# Editing a minibinder against Meloidogyne TFIID subunit 12

The binder covered a long, mostly helical surface of transcription initiation factor TFIID subunit 12 from Meloidogyne. Leucines, valines and aromatic rings lined this surface, with polar residues among them and loops offering exposed backbone.

Target sequence: MEDNDENRSVTYLDDLLRKINPNAILDKDVHEALMEFTNDYVNKILDKACSLAKHRGSNKLTKDDVNYVLAHHFNK

The starting minibinder had 76 residues and three helices: PSPDEQLFIDRVVDEKLDQLERILGMTVGSEEREINKEVAVKAIRRAIREAIRRAEERGKEDQVEILRLLLRAFTS

Predicted complex (target, then binder):
Amino acid sequence: MEDNDENRSVTYLDDLLRKINPNAILDKDVHEALMEFTNDYVNKILDKACSLAKHRGSNKLTKDDVNYVLAHHFNK
Amino acid sequence: PSPDEQLFIDRVVDEKLDQLERILGMTVGSEEREINKEVAVKAIRRAIREAIRRAEERGKEDQVEILRLLLRAFTS
């Protein structure tokens, strides 16, 4: 059923929380915000790394591209 | 990271990398997939900190406590 596919990442987060603390329950809006922030940050890092690869004329993402972005944009 | 944390990380990263390969024509090797999991860990930690700030603004101290436990799992 298609409804179960919508909850894949949410289900794994719930399973992780239950193993850390069986009584830990995130409110629905907190859970949704956490997933939104996670996707935003992952997309930002990977988009910048892909731009570096394209700038050097490559369609291959390398570890140097990703490490550069982490060091210069997300190291604080 | 624990096996359960690794599974969550793998799902987030693999979904985003598949999108990049399909939409942008990028090629990502197995070594780079491992580096991108480190990216996901950093993104998840930053997302948890942002979720903590939002929960504090709303006075949801029980949620802040839960989120701090989750942050600890990703900070080792």
């Amino acid at each position: 059923m298609e409804d179960n596919d919508e909850n894949r990442s949410v289900t794994y987060l719930d399973d992780l929380l239950r193993k850390i603390n069986p009584n830990a329950i995130l409110d629905k809006d907190v859970h949704e915000a956490l997933m939104e922030f996670t996707n935003d940050y992952v997309n930002k890092i990977l988009d910048k790394a892909c731009s570096l690869a394209k700038h050097r004329g490559s369609n291959k993402l390398t570890k140097d591209d990703v490490n550069y972005v982490l060091a210069h944009h997300f190291n604080k | 990271p624990s096996p359960d944390e690794q599974l969550f990380i793998d799902r987030v990263v693999d979904e985003k990398l598949d999108q990049l390969e399909r939409i942008l024509g990028m090629t990502v090797g197995s070594e780079e997939r491992e580096i991108n999991k480190e990216v996901a860990v950093k993104a998840i930690r930053r997302a948890i900190r942002e979720a903590i700030r939002r929960a504090e603004e709303r006075g949801k101290e029980d949620q802040v406590e839960i989120l701090r436990l989750l942050l600890r799992a990703f900070t080792s």

Structures and outcomes alike came from computation, not from experiment. Each candidate was compared with the working design, the best so far, and its edits were carried forward only if it ranked better.

## E5->M + R46->N

Binder E5, in helix 1, lay against target L16, and binder R46, in helix 2, against target Y41 and F74. Predicted binding was unchanged. Both replacements kept those partners, suggesting that neither charge was essential.

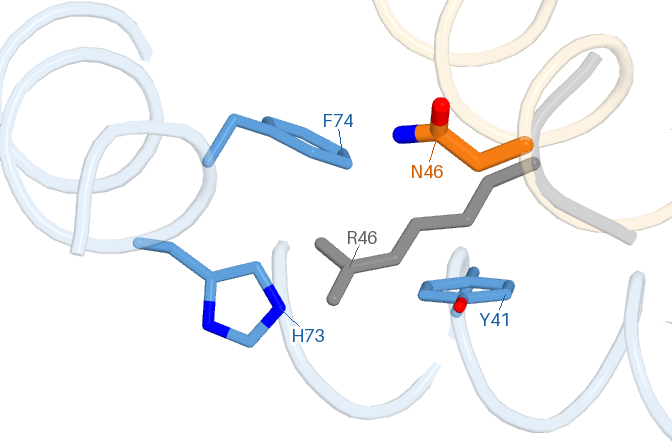
Binder R46->N is shown with the old side chain gray, the new one orange and target Y41, H73 and F74 blue. The close-ups each come from a single predicted structure, whose polar contacts are dashed; a bond that most other predictions lack is treated as absent in the text.

## V12->E + A47->L

In helix 1, V12 touched target V42, while A47 in helix 2 sat against target F37, T38 and Y41. The calculation strongly disfavored this candidate. No reliable binding arrangement emerged. A buried charge or crowding by leucine could have been responsible.

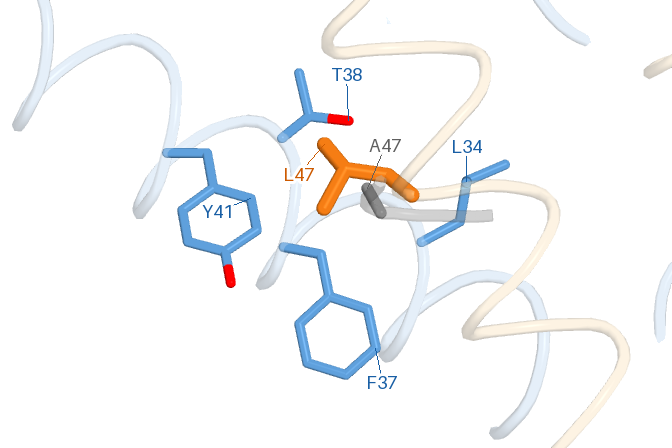
Binder A47->L is shown with target L34, F37, T38 and Y41.

## E15->L + T27->Q

Binder E15, in helix 1, grazed target S9. Binder loop residue T27 touched target K60 and formed backbone hydrogen bonds with target N59 and L61. The pair ranked about the same. Leucine found no lasting partner, and glutamine kept both bonds, as expected for interactions between backbones.

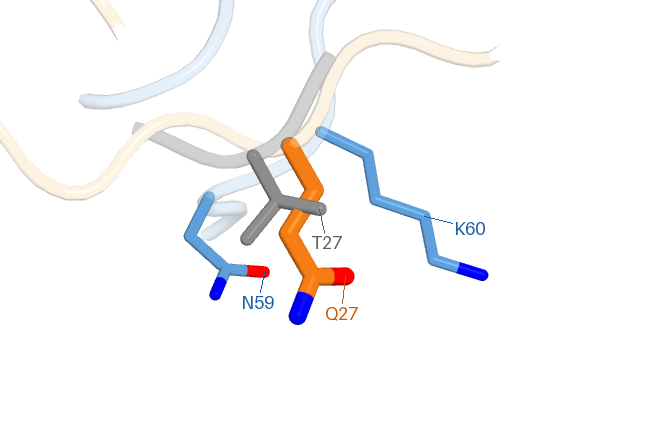
Binder T27->Q appears beside target N59 and K60.

## E50->L + R58->Y

Along helix 2, E50 rested on target F37, and R58 formed a salt bridge with target D29. Predicted affinity held steady. Leucine still met target F37, while tyrosine made no stable contact, so the bridge appeared dispensable.

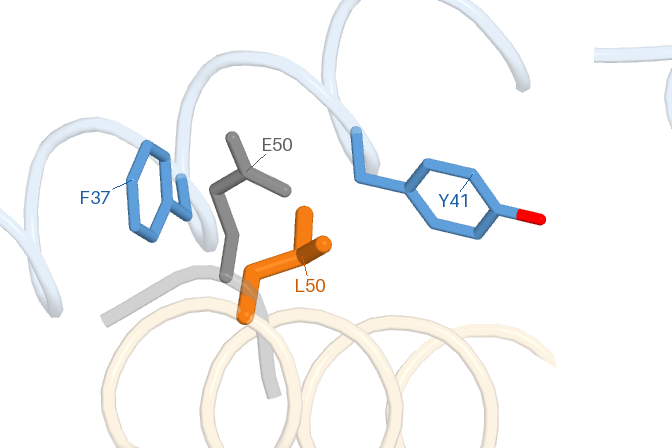
Binder E50->L is shown with target F37 and Y41.

## D4->A + A43->E

Binder D4, in helix 1, formed a salt bridge with target K19, and A43 in helix 2 touched target Y41. Predicted binding was reduced. Alanine touched target L16 and K19 without the bridge, and glutamate lay against target Y41. Either the lost charge pair or a carboxylate in nonpolar surroundings might explain the decline.

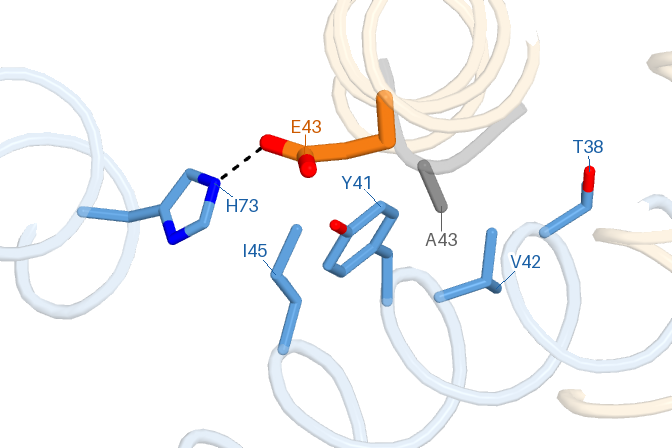
Binder A43->E appears among target T38, Y41, V42 and I45.

## R46->Y

This edit replaced the binder arginine lying on target Y41 and F74. The ranking stayed about level. Tyrosine retained both contacts and hydrogen-bonded to the backbone of target F74, apparently adding little at a tolerant position.

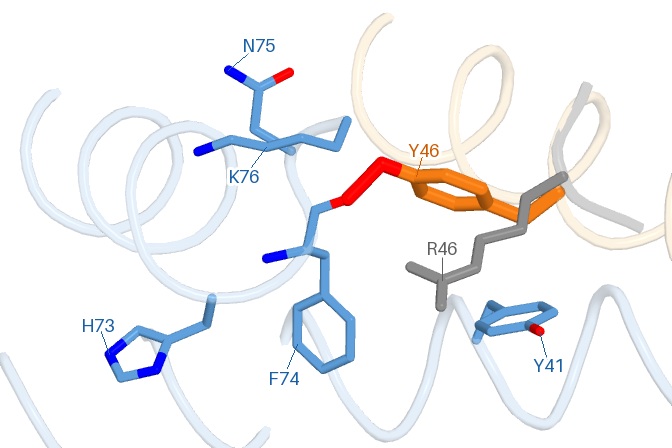
Binder R46->Y is shown with target Y41, H73 and F74.

## R11->A + L20->H

In helix 1, R11 hydrogen-bonded to target Y12, and L20 touched target C50. The calculation favored the pair, and both edits entered the working design. Alanine fitted against target R8, S9 and Y12. Histidine contacted target N43, L46 and C50 and hydrogen-bonded to target D47. A polar ring plausibly suited this mixed patch, although neither edit was tested alone.

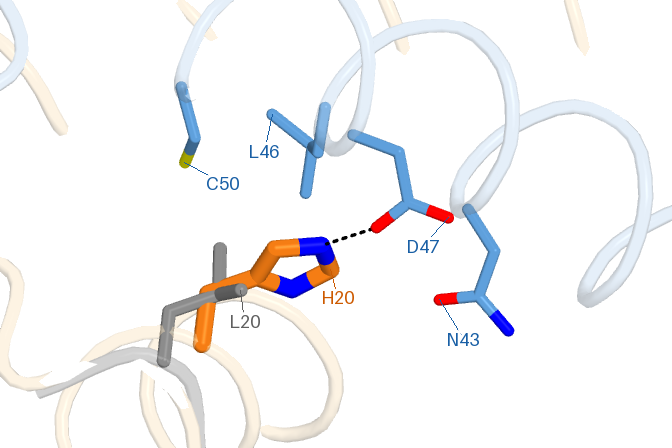
Binder L20->H appears with target N43, L46, D47 and C50.

## E32->V

Binder E32, early in helix 2, touched target T62. Predicted binding was unchanged. Valine also reached target L61, but this site seemed indifferent to losing its charge.

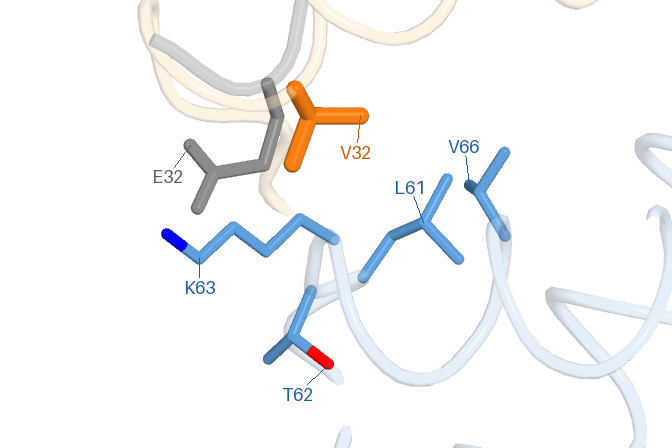
Binder E32->V is shown with target L61, T62, K63 and V66.

## E32->L + A51->L

Within helix 2, E32 met target T62 and A51 met target F37. The calculation showed no preference. Binder L32 reached target L61 and K63, and binder L51 spanned target A33, L34 and F37. Contacts lost along helix 1 may have offset these additions.

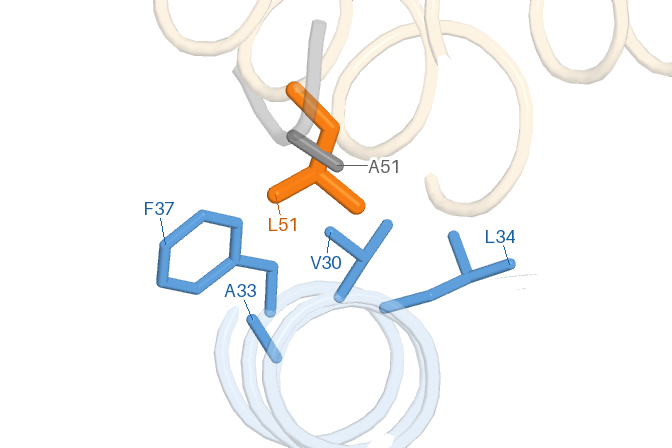
Binder A51->L appears beside target V30, A33, L34 and F37.

## E5->A + V39->S

Binder E5 leaned on target L16, and V39 in helix 2 on target I45 and L70. Together the edits were predicted to boost binding, and both were kept. Alanine only brushed target L16, and serine retained only target L70. These reduced contacts did not explain the gain or identify its source.

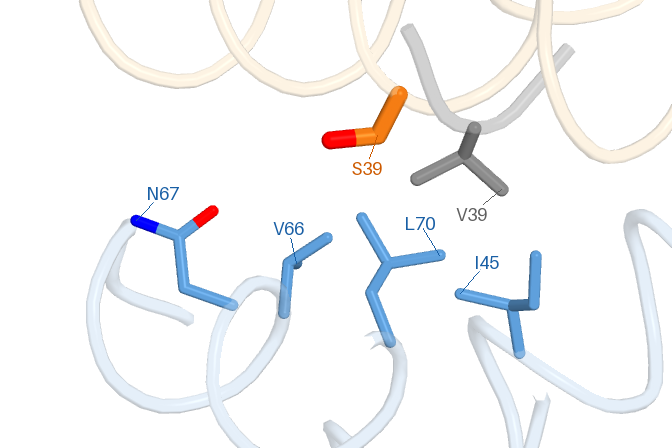
Binder V39->S is shown with target I45, V66, N67 and L70.

## K16->L + E32->L

Binder K16, in helix 1, hydrogen-bonded to target N39 and touched target V42 and N43, while binder E32 met target T62. This candidate ranked worse. Binder L16 lost target N39, while binder L32 spread over target L61, T62, K63 and V66. Since E32->L had been tolerated in another pair, losing the lysine was the likelier cause.

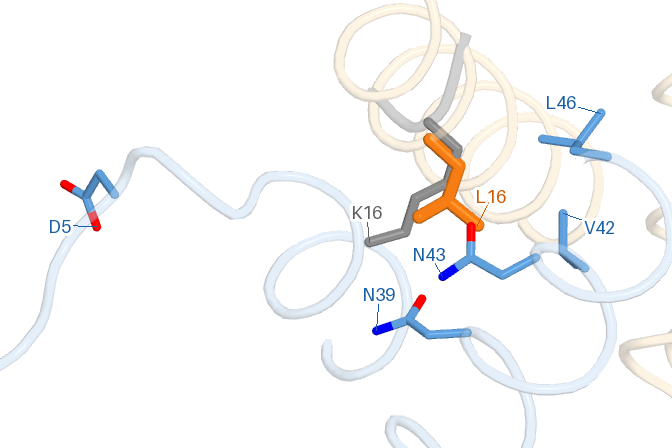
Binder K16->L appears with target N39, V42 and N43.

## D4->E + A5->F

Binder D4 touched target L16 and paired with target K19, and binder A5 grazed target L16. The edits were expected to reduce affinity. Glutamate contacted target D15, L16 and K19 without a salt bridge, and phenylalanine hardly engaged the target. The longer acid may have misplaced its charge, though the ring could also have contributed.

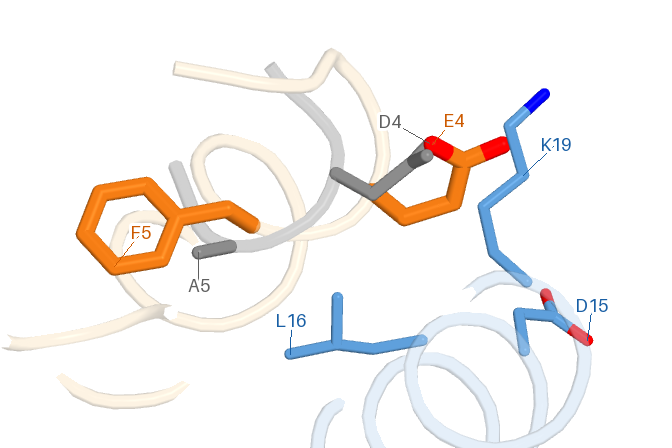
Binder D4->E + A5->F is shown with target D15, L16 and K19.

## L24->Q + A43->V

At the end of helix 1, L24 touched target C50 and hydrogen-bonded through its backbone to target K54. Binder A43 faced target Y41. Predicted binding stayed about the same. Glutamine hydrogen-bonded to target D47, and valine contacted target Y41, V42 and F74, suggesting room for a modest nonpolar group.

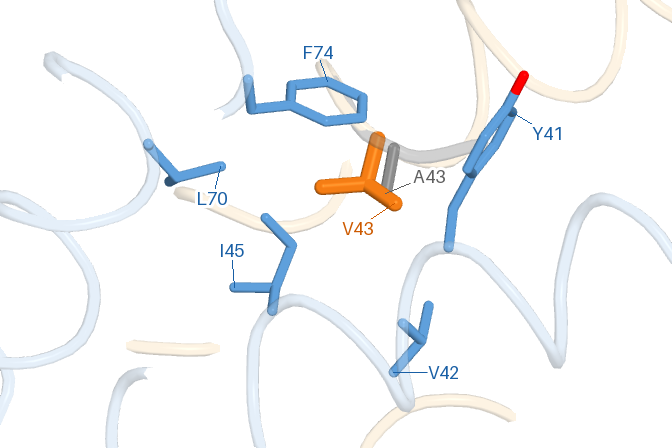
Binder A43->V appears among target Y41, V42 and F74.

## L17->A

Binder L17, in helix 1, pressed against target L46. Predicted binding improved, and the edit was carried forward. Alanine scarcely reached target L46, but binder V13 now touched target V42, binder N36 hydrogen-bonded to that valine's backbone, and binder E32 reached target V66. Removing bulk probably let the helices settle against the target.

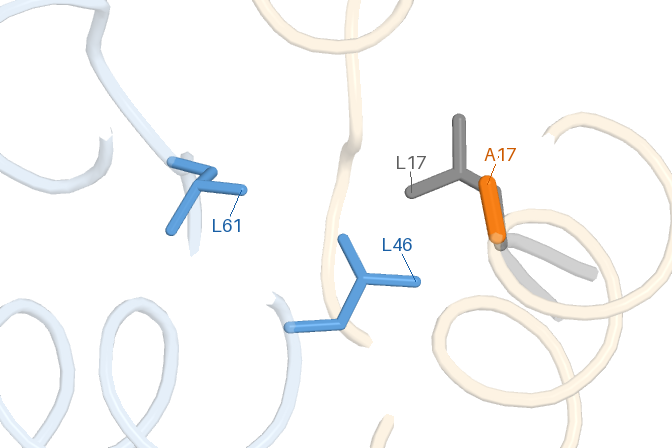
Binder L17->A is shown with target L46 and L61.

## A47->I + L67->M

Binder A47 touched target F37, and L67 in helix 3 touched target L26 and V30. The candidate ranked level with the working design. Isoleucine kept target F37, and methionine kept only target L26. This tolerance of bulk at position 47 cast more suspicion on V12->E in the earlier pair, without settling the matter.

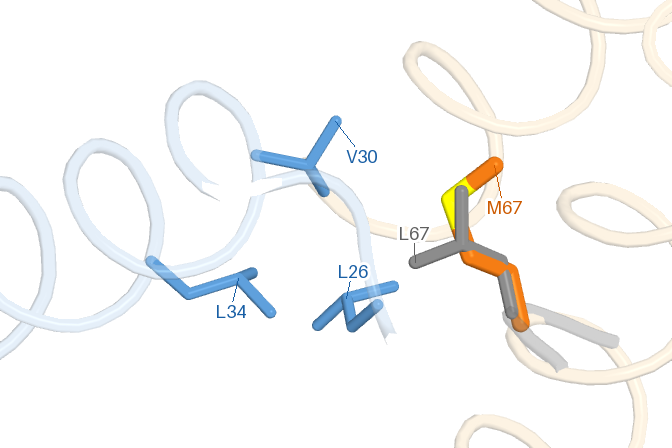
Binder L67->M appears beside target L26, V30 and L34.

## H20->V + M26->S

Binder H20 touched target L46 and hydrogen-bonded to target D47. Binder loop residue M26 lay across target C50, K54, N59 and K60. The pair was predicted to diminish binding. The binder shifted, with valine on target L46 and C50 and serine hydrogen-bonded to the backbone of target N59. Losing histidine's bond, methionine's reach or both probably mattered.

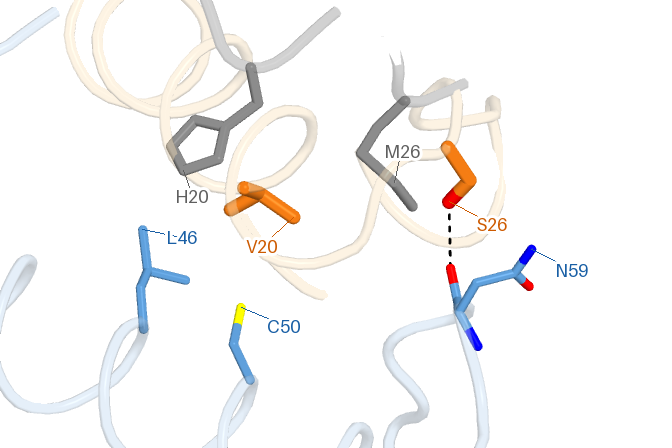
Binder H20->V + M26->S is shown with target L46, C50 and N59, the old binder overlaid on the new pose.

## V13->W + L69->V

Binder V13, in helix 1, touched target V42, and L69 in helix 3 touched target I20. This candidate ranked far worse. Valine kept its partner, while tryptophan reached target V42, I45, L46 and V66, and binder E31 lost its salt bridge to target K63. The large ring may have pried helix 2 from the target, although its effect was not isolated.

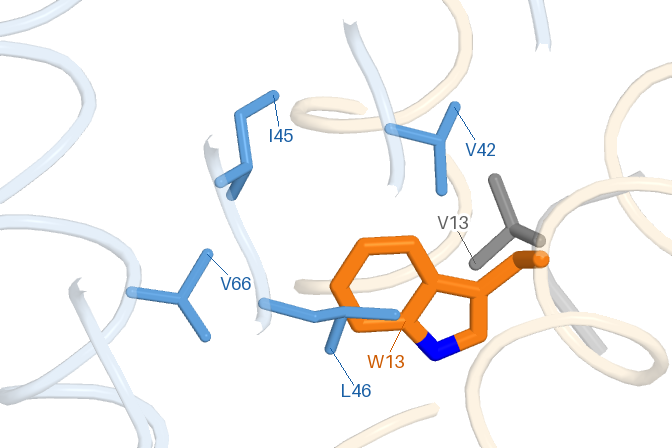
Binder V13->W appears among target V42, I45, L46 and V66.

## The final design

The best design carried E5->A + R11->A + L17->A + L20->H + V39->S. It ranked far better than the start, with a confidently predicted interface.

Final sequence: PSPDAQLFIDAVVDEKADQHERILGMTVGSEEREINKESAVKAIRRAIREAIRRAEERGKEDQVEILRLLLRAFTS

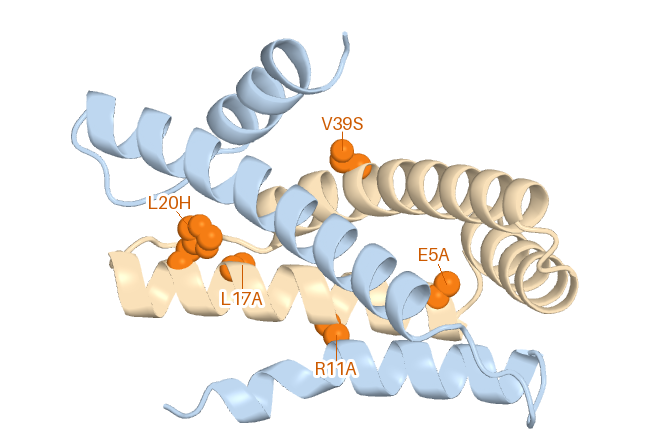
The whole complex shows the target in pale blue and the binder in pale orange, with changed side chains as orange spheres.

## What the predictions favored

The predictions favored a close fit with modest side chains against the target's central helix. Binder V12 and V13 covered target V42, and binder A40, A43 and A47 lined the surface formed by target F37 and Y41. Alanine at binder position 17 had the clearest support, being the only gain from a lone edit. Small residues at binder positions 5, 11 and 39 were favored within pairs.

Larger nonpolar groups lay farther out: binder F8 on target L13 and M35, binder M26 on target C50, and the helix 3 leucines on target L16, I20 and L26. The favored polar pattern paired binder D4 with target K19, binder K16 with target N39 and binder H20 with target D47, while the backbone of binder T27 held the target loop.

The calculations argued against removing those polar side chains, shortening binder M26, placing acids at binder positions 12 or 43, or putting a large ring at 13, though each warning came from paired edits. Binder positions 32, 46, 50 and 51 tolerated substitutions, but extra contact there did not by itself improve predicted binding.